An arginine on a helix of the target, a DUF4258 domain-containing protein from the Terrabacteria group, sits where both chains of an antibody Fv meet it. All structures and effects on binding described here come from a computer model, not from measurement.

Target sequence: MVKPIYFSTHARERMLLRGAIENEVIIAIRSGNWQPAKQGKFSARAQFDFSNQSPINQQFYAYKAVKSIFTDAPEKIVVVTVNVYYFN

Starting design, numbered sequentially along each chain: VH: EVQLVESGGGLVQPGGSLRLSCEASEITISDYYMNWVRQAPGKGLEWVSIIFTDGSSNYADSVKGRFTISRDNSKNTMYLQMNSLRAEDTAVYYCARNDGDIPFAFWGQGTLVTVSS VL: QSVLTQPPSVSAAPGQKVTISCSGSSSIDIWGQFSWYQQLPGTAPKLLIYDNNQRPSGIPDRFSGSKSGTSATLGITGLQTGDEADYYCGTEDDDTEATVFGGGTKLTVL

That arginine, target R14, forms salt bridges with heavy-chain D101 and light-chain E92 and E97. Nearby, heavy-chain Y33 and T53 hydrogen-bond to target E13, while light-chain aspartates meet target K38, R45 and K67. Each candidate is compared with the reference, the best design so far, initially this one.

Does predicted binding rise after heavy-chain D54I and light-chain E92D+E97H? No, it falls sharply, and no reliable pose emerges. In the reference, light-chain E92 pairs with target R14 and R18, and light-chain E97 with R14. Shortening one acid and removing the other plausibly undermines this charge cluster. Heavy-chain D54 only grazed the target.

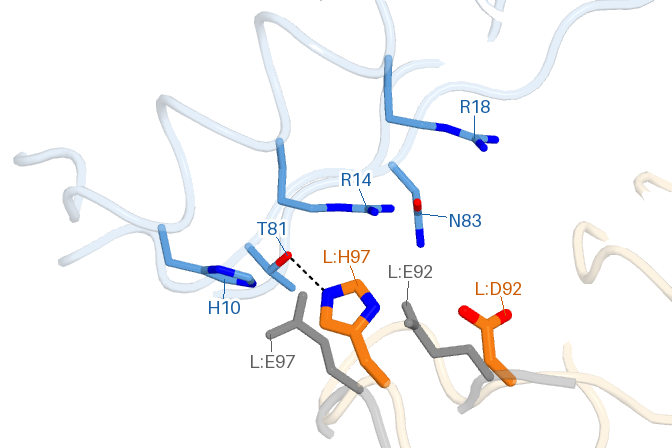
Light-chain E97H and E92D near target H10, R14, R18 and T81, with old side chains gray, new ones orange and target residues blue. Here and below, any dashes link polar atoms that lie close in one sampled model; the description keeps to bonds found in a majority of the models.

Is the candidate with heavy-chain F52V and light-chain D51E+D93S predicted to bind less or more avidly than the reference? Far less avidly, with no dependable pose. Valine lacks the ring that lay against target H10, and serine lacks the charge that paired with target K38. Either could matter, whereas light-chain D51 made only glancing contact.

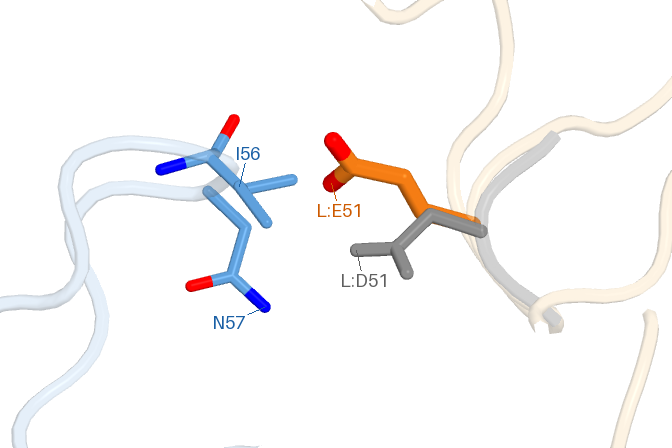
Light-chain D51E, overlaid on the reference pose, beside target I56 and N57.

Does light-chain D51M+D94L+E97T impair modelled binding? Yes, severely. Methionine settles against target I56, but leucine gives up the salt bridge to target K67 and hydrogen bond to Y85. Threonine loses the bonds to target H10, T81 and R14. Other bridges to R14 and K67 also vanish, suggesting that nonpolar contact cannot replace these acids.

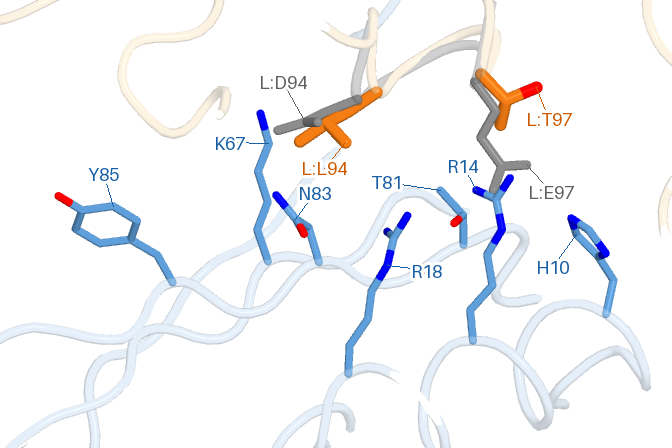
Light-chain D94L and E97T with target H10, R14, K67, T81 and Y85.

Determine whether predicted binding rises after light-chain D51P+D94E. Yes, it rises, and this candidate becomes the reference. Proline rests on target I56, which aspartate hardly reached. Glutamate keeps the hydrogen bond to target Y85 but loses the K67 bridge, while heavy-chain D54 gains contact with target T9 and H10. The gain cannot be assigned to either substitution alone.

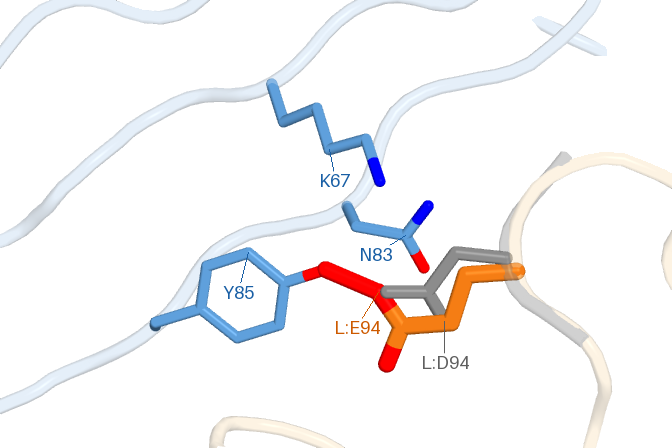
Light-chain D94E with target K67, N83 and Y85.

Should we expect heavy-chain Y33F+D101K with light-chain W31Y to bind less or more avidly? Much less avidly, and the model finds no convincing pose. Phenylalanine lacks the hydroxyl for bonding to target E13, and lysine puts positive charge where an acid paired with target R14 and R18. Tyrosine also offers target Y85 a smaller ring.

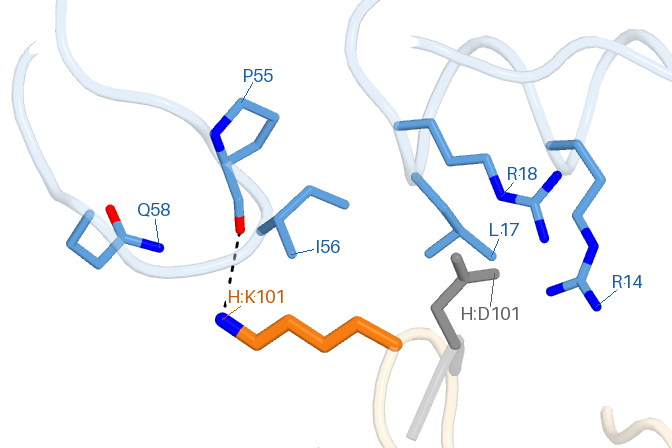
Heavy-chain D101K near target R14, L17 and R18.

Does light-chain E94D+D95E+A98E impair predicted binding? No, it improves binding, and all three substitutions carry forward. The restored aspartate regains its bridge to target K67 and bonds to N83 and Y85. The longer light-chain E95 keeps its bonds to target K67 and the K38 backbone while reaching I69. Light-chain E98 just brushes target Q39. Acid length may help the loop fit this basic strand surface.

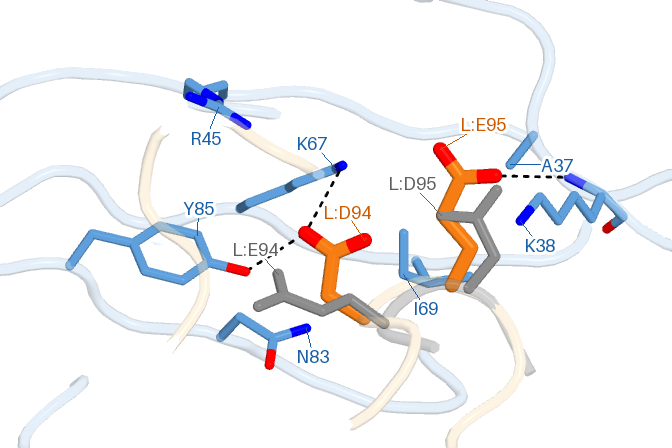
Light-chain E94D and D95E with target K38, K67, I69, N83 and Y85.

Does computed binding rise after heavy-chain F52Q and light-chain E92H+D94Y? No, it falls, and the pose shifts. Glutamine loses the contact with target H10, and histidine the bridges to target R14 and R18. Tyrosine lies against target K67 and Y85 but offers the lysine no countercharge.

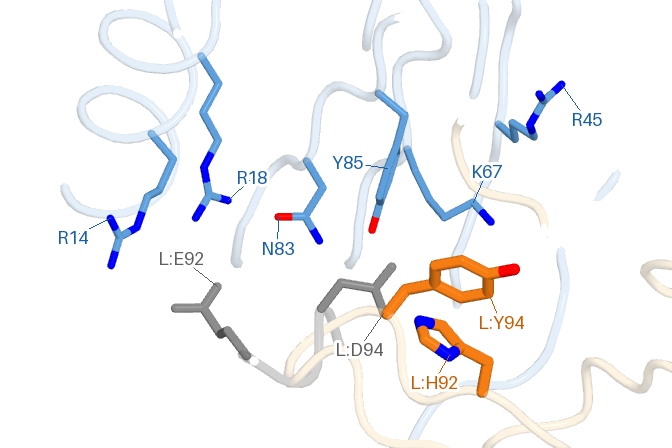
Light-chain D94Y and E92H with target R14, R18, K67 and Y85.

Would heavy-chain F52V+D101N with light-chain E95F be predicted to bind less or more avidly? Far less avidly, with no trustworthy pose. The substitutions remove the ring beside target H10 and the acids facing target R14, R18 and K67. Asparagine resembles aspartate in shape but cannot form a salt bridge.

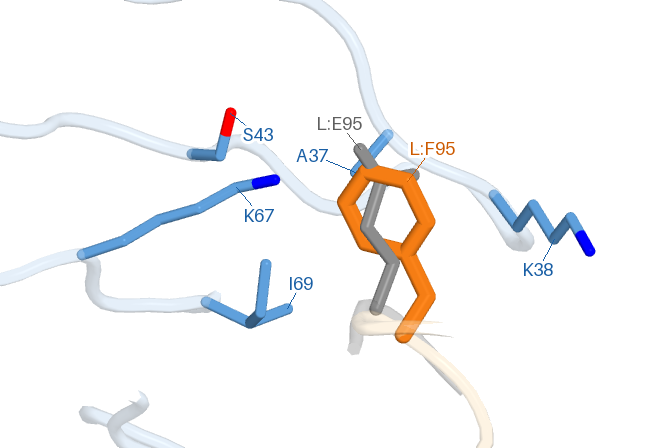
Light-chain E95F near target A37, K38, K67 and I69.

Is modelled binding impaired by heavy-chain D101S and light-chain Q54E+D94G? Yes, greatly. Serine abandons target R14 and R18. Glycine keeps a backbone hydrogen bond to target N83 but has no side chain for K67 or Y85. Light-chain E54 touches target N57 as glutamine did, so the lost acids are the likelier cause.

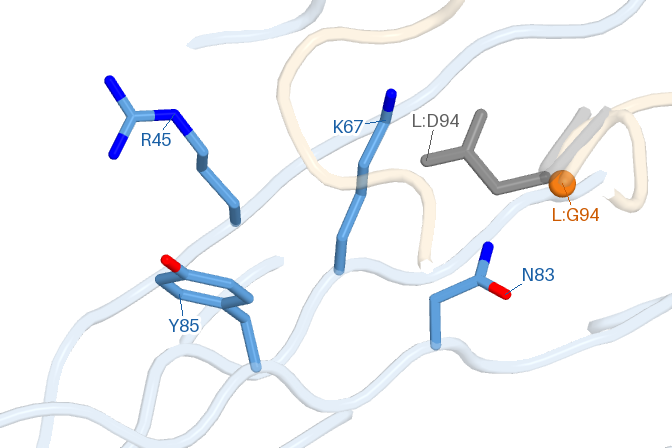
Light-chain D94G with target K67, N83 and Y85.

Determine whether predicted binding rises after heavy-chain T53R+G100Y+D101S. No, it drops steeply. Arginine turns a hydrogen bond with target E13 into a salt bridge, and tyrosine covers target L17. Serine, however, loses both arginine partners, and heavy-chain D54 slips off target T9 and H10. The new contacts apparently do not compensate.

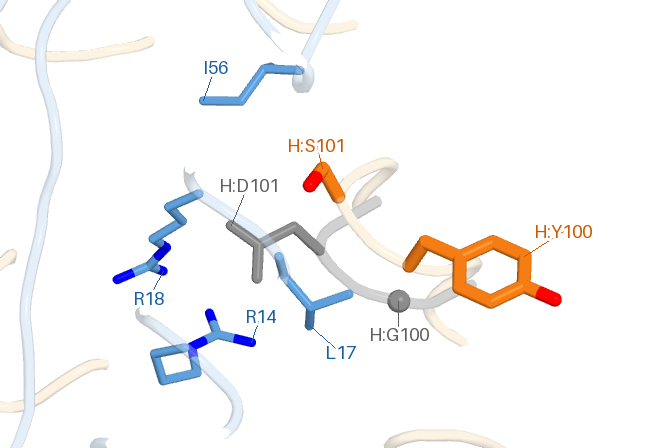
Heavy-chain D101S and G100Y with target R14, L17, R18 and I56.

Does the model have heavy-chain Y33R with light-chain P51V binding less or more avidly? Far less avidly. Valine preserves the contact with target I56. Arginine loses tyrosine's hydrogen bond and packing at target E13 and sits near the like-charged R14, making it the likelier source of harm.

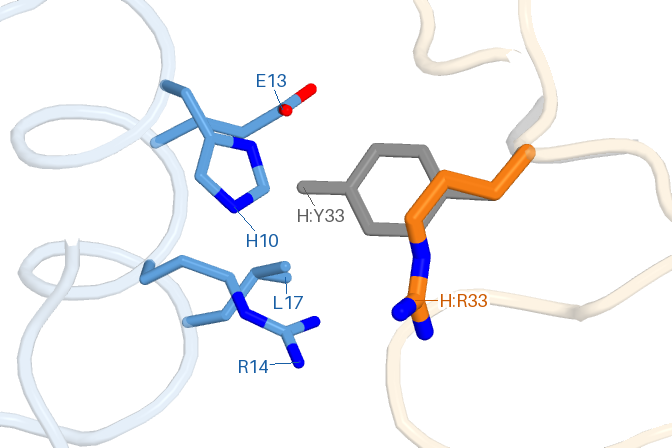
Heavy-chain Y33R with target H10, E13, R14 and L17.

Does heavy-chain F52R+G100P with light-chain P51M impair predicted binding? Yes, badly, and no pose is credible. Arginine replaces the ring against target H10 with a charge, and proline may constrain a loop where glycine skimmed target L17. Without a pose these remain guesses, as does any effect of methionine near target I56.

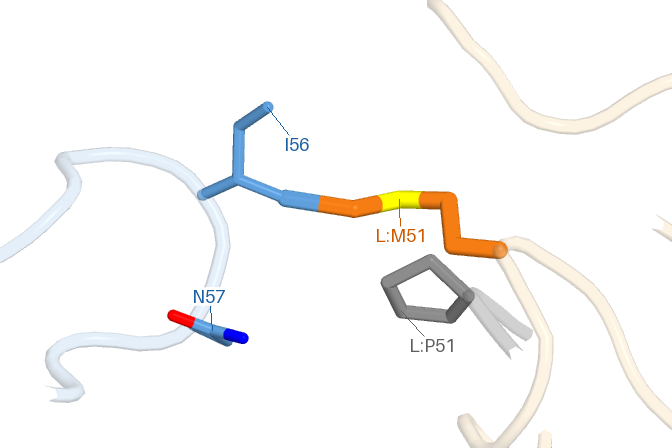
Light-chain P51M beside target I56 and N57.

Does modelled binding rise after heavy-chain Y33R and light-chain D29L? No, it falls a long way. Arginine again approaches target R14 instead of bonding to E13. Leucine makes no lasting contact where aspartate bridged target R45 and K67. Both substitutions worsen the charge match to a positive surface.

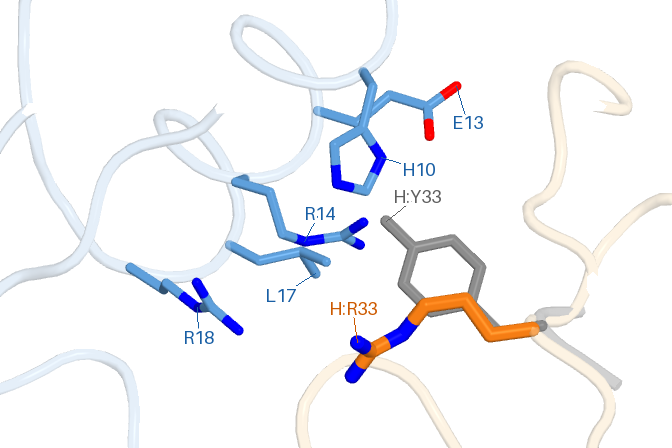
Heavy-chain Y33R near target E13, R14 and R18.

Is heavy-chain Y33H with light-chain E97D expected to bind less or more avidly? Much less avidly, although the swaps look mild. Aspartate keeps glutamate's contacts with target H10, R14 and T81. Histidine still bonds to target E13 but no longer packs against E13 and R14, and heavy-chain T53 loses its E13 bond. Tyrosine's larger ring may help seat its neighbours.

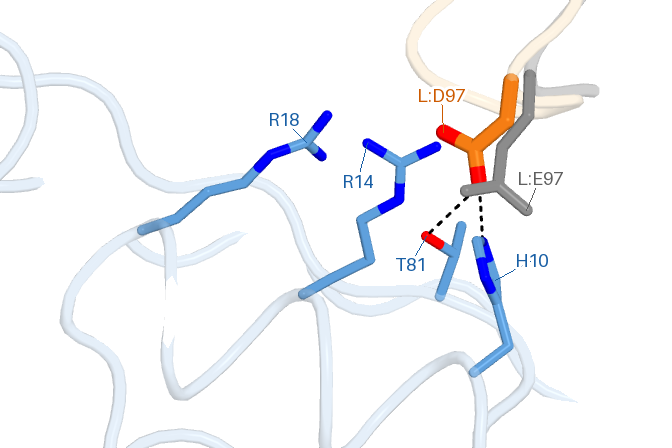
Light-chain E97D with target H10, R14, R18 and T81.

Does heavy-chain D54E+D101S with light-chain G32V impair computed binding? Yes, binding is impaired. Glutamate bonds to target H10 but approaches the like-charged E13, and valine only grazes target Y85. Serine again forfeits the bridges to target R14 and R18. The contacts do not clearly explain why this loss is milder than in earlier candidates carrying that serine.

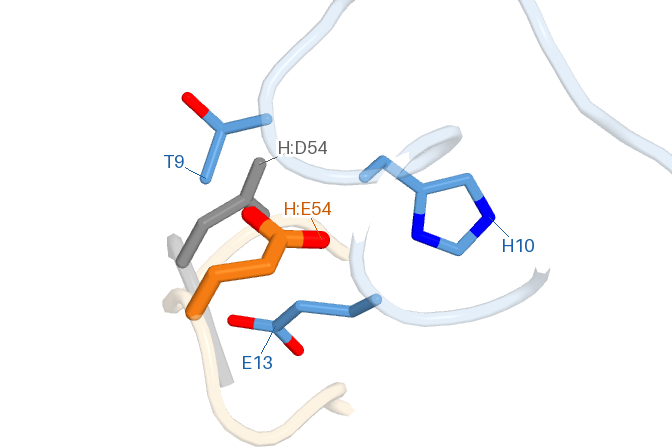
Heavy-chain D54E with target T9, H10 and E13.

Determine whether predicted binding rises after heavy-chain F52M+G100F. No, it falls sharply. Methionine still touches target H10, and phenylalanine gains contact with target L17. Meanwhile, heavy-chain D101 loses L17 and heavy-chain D54 loses its bond to the H10 backbone. Added bulk may displace neighbours, but these small shifts hardly explain so large a fall.

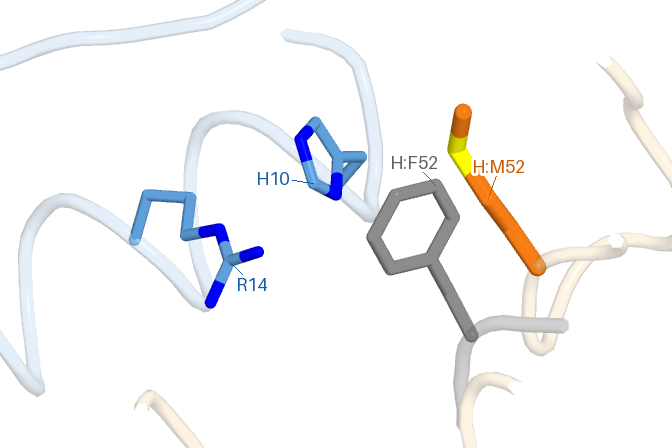
Heavy-chain F52M with target H10 and R14.

Would heavy-chain N58K with light-chain Q33R+N53S be predicted to bind less or more avidly? More avidly, making this the reference. None of the replaced residues held steady contact. Light-chain R33 now lies against target I56 and hydrogen-bonds to N83 and the V84 backbone, despite approaching the positive R18. Lysine sits near the like-charged target K41, and serine stays uninvolved. The arginine's reach is the likeliest benefit, though it is never tested alone.

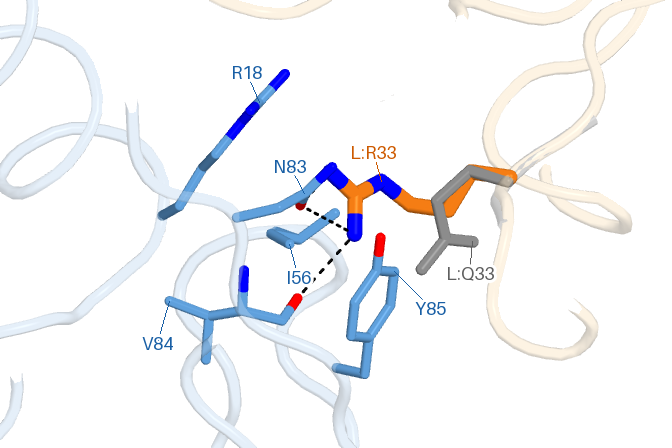
Light-chain Q33R with target R18, I56, N83 and V84.

This candidate is the best overall, with a confidently modelled interface and far better predicted binding than the start. It carries heavy-chain N58K and light-chain Q33R+D51P+N53S+D95E+A98E.

Final design: VH: EVQLVESGGGLVQPGGSLRLSCEASEITISDYYMNWVRQAPGKGLEWVSIIFTDGSSKYADSVKGRFTISRDNSKNTMYLQMNSLRAEDTAVYYCARNDGDIPFAFWGQGTLVTVSS VL: QSVLTQPPSVSAAPGQKVTISCSGSSSIDIWGRFSWYQQLPGTAPKLLIYPNSQRPSGIPDRFSGSKSGTSATLGITGLQTGDEADYYCGTEDDETEETVFGGGTKLTVL

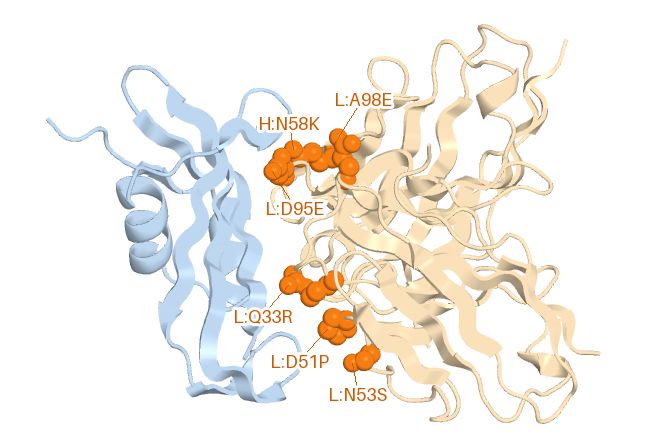
The final complex, with the target pale blue, the binder pale orange and side chains that differ from the start as orange spheres.

Because substitutions always come in groups, preferences at single positions are inferences. The predictions chiefly favor acids facing the target's basic residues. Heavy-chain D101 and light-chain E92 and E97 serve target R14 and R18, while light-chain D29, D93, D94 and E95 serve target K38, R45 and K67.

Along the target helix, they favor heavy-chain Y33 for its ring and hydroxyl at E13, a small polar heavy-chain T53 beside it, and an aromatic heavy-chain F52 against H10. Elsewhere, the best design sets light-chain W31 against target Y85 and F87, nonpolar light-chain P51 against I56, and the long hydrogen-bond donor light-chain R33 against N83 and V84.

The predictions argue against neutralizing or reversing the bridging acids, replacing the heavy-chain aromatics, or enlarging heavy-chain G100. Positive charge appears tolerable where it adds hydrogen bonds from a previously unused position, but not where it displaces a partner of target R14.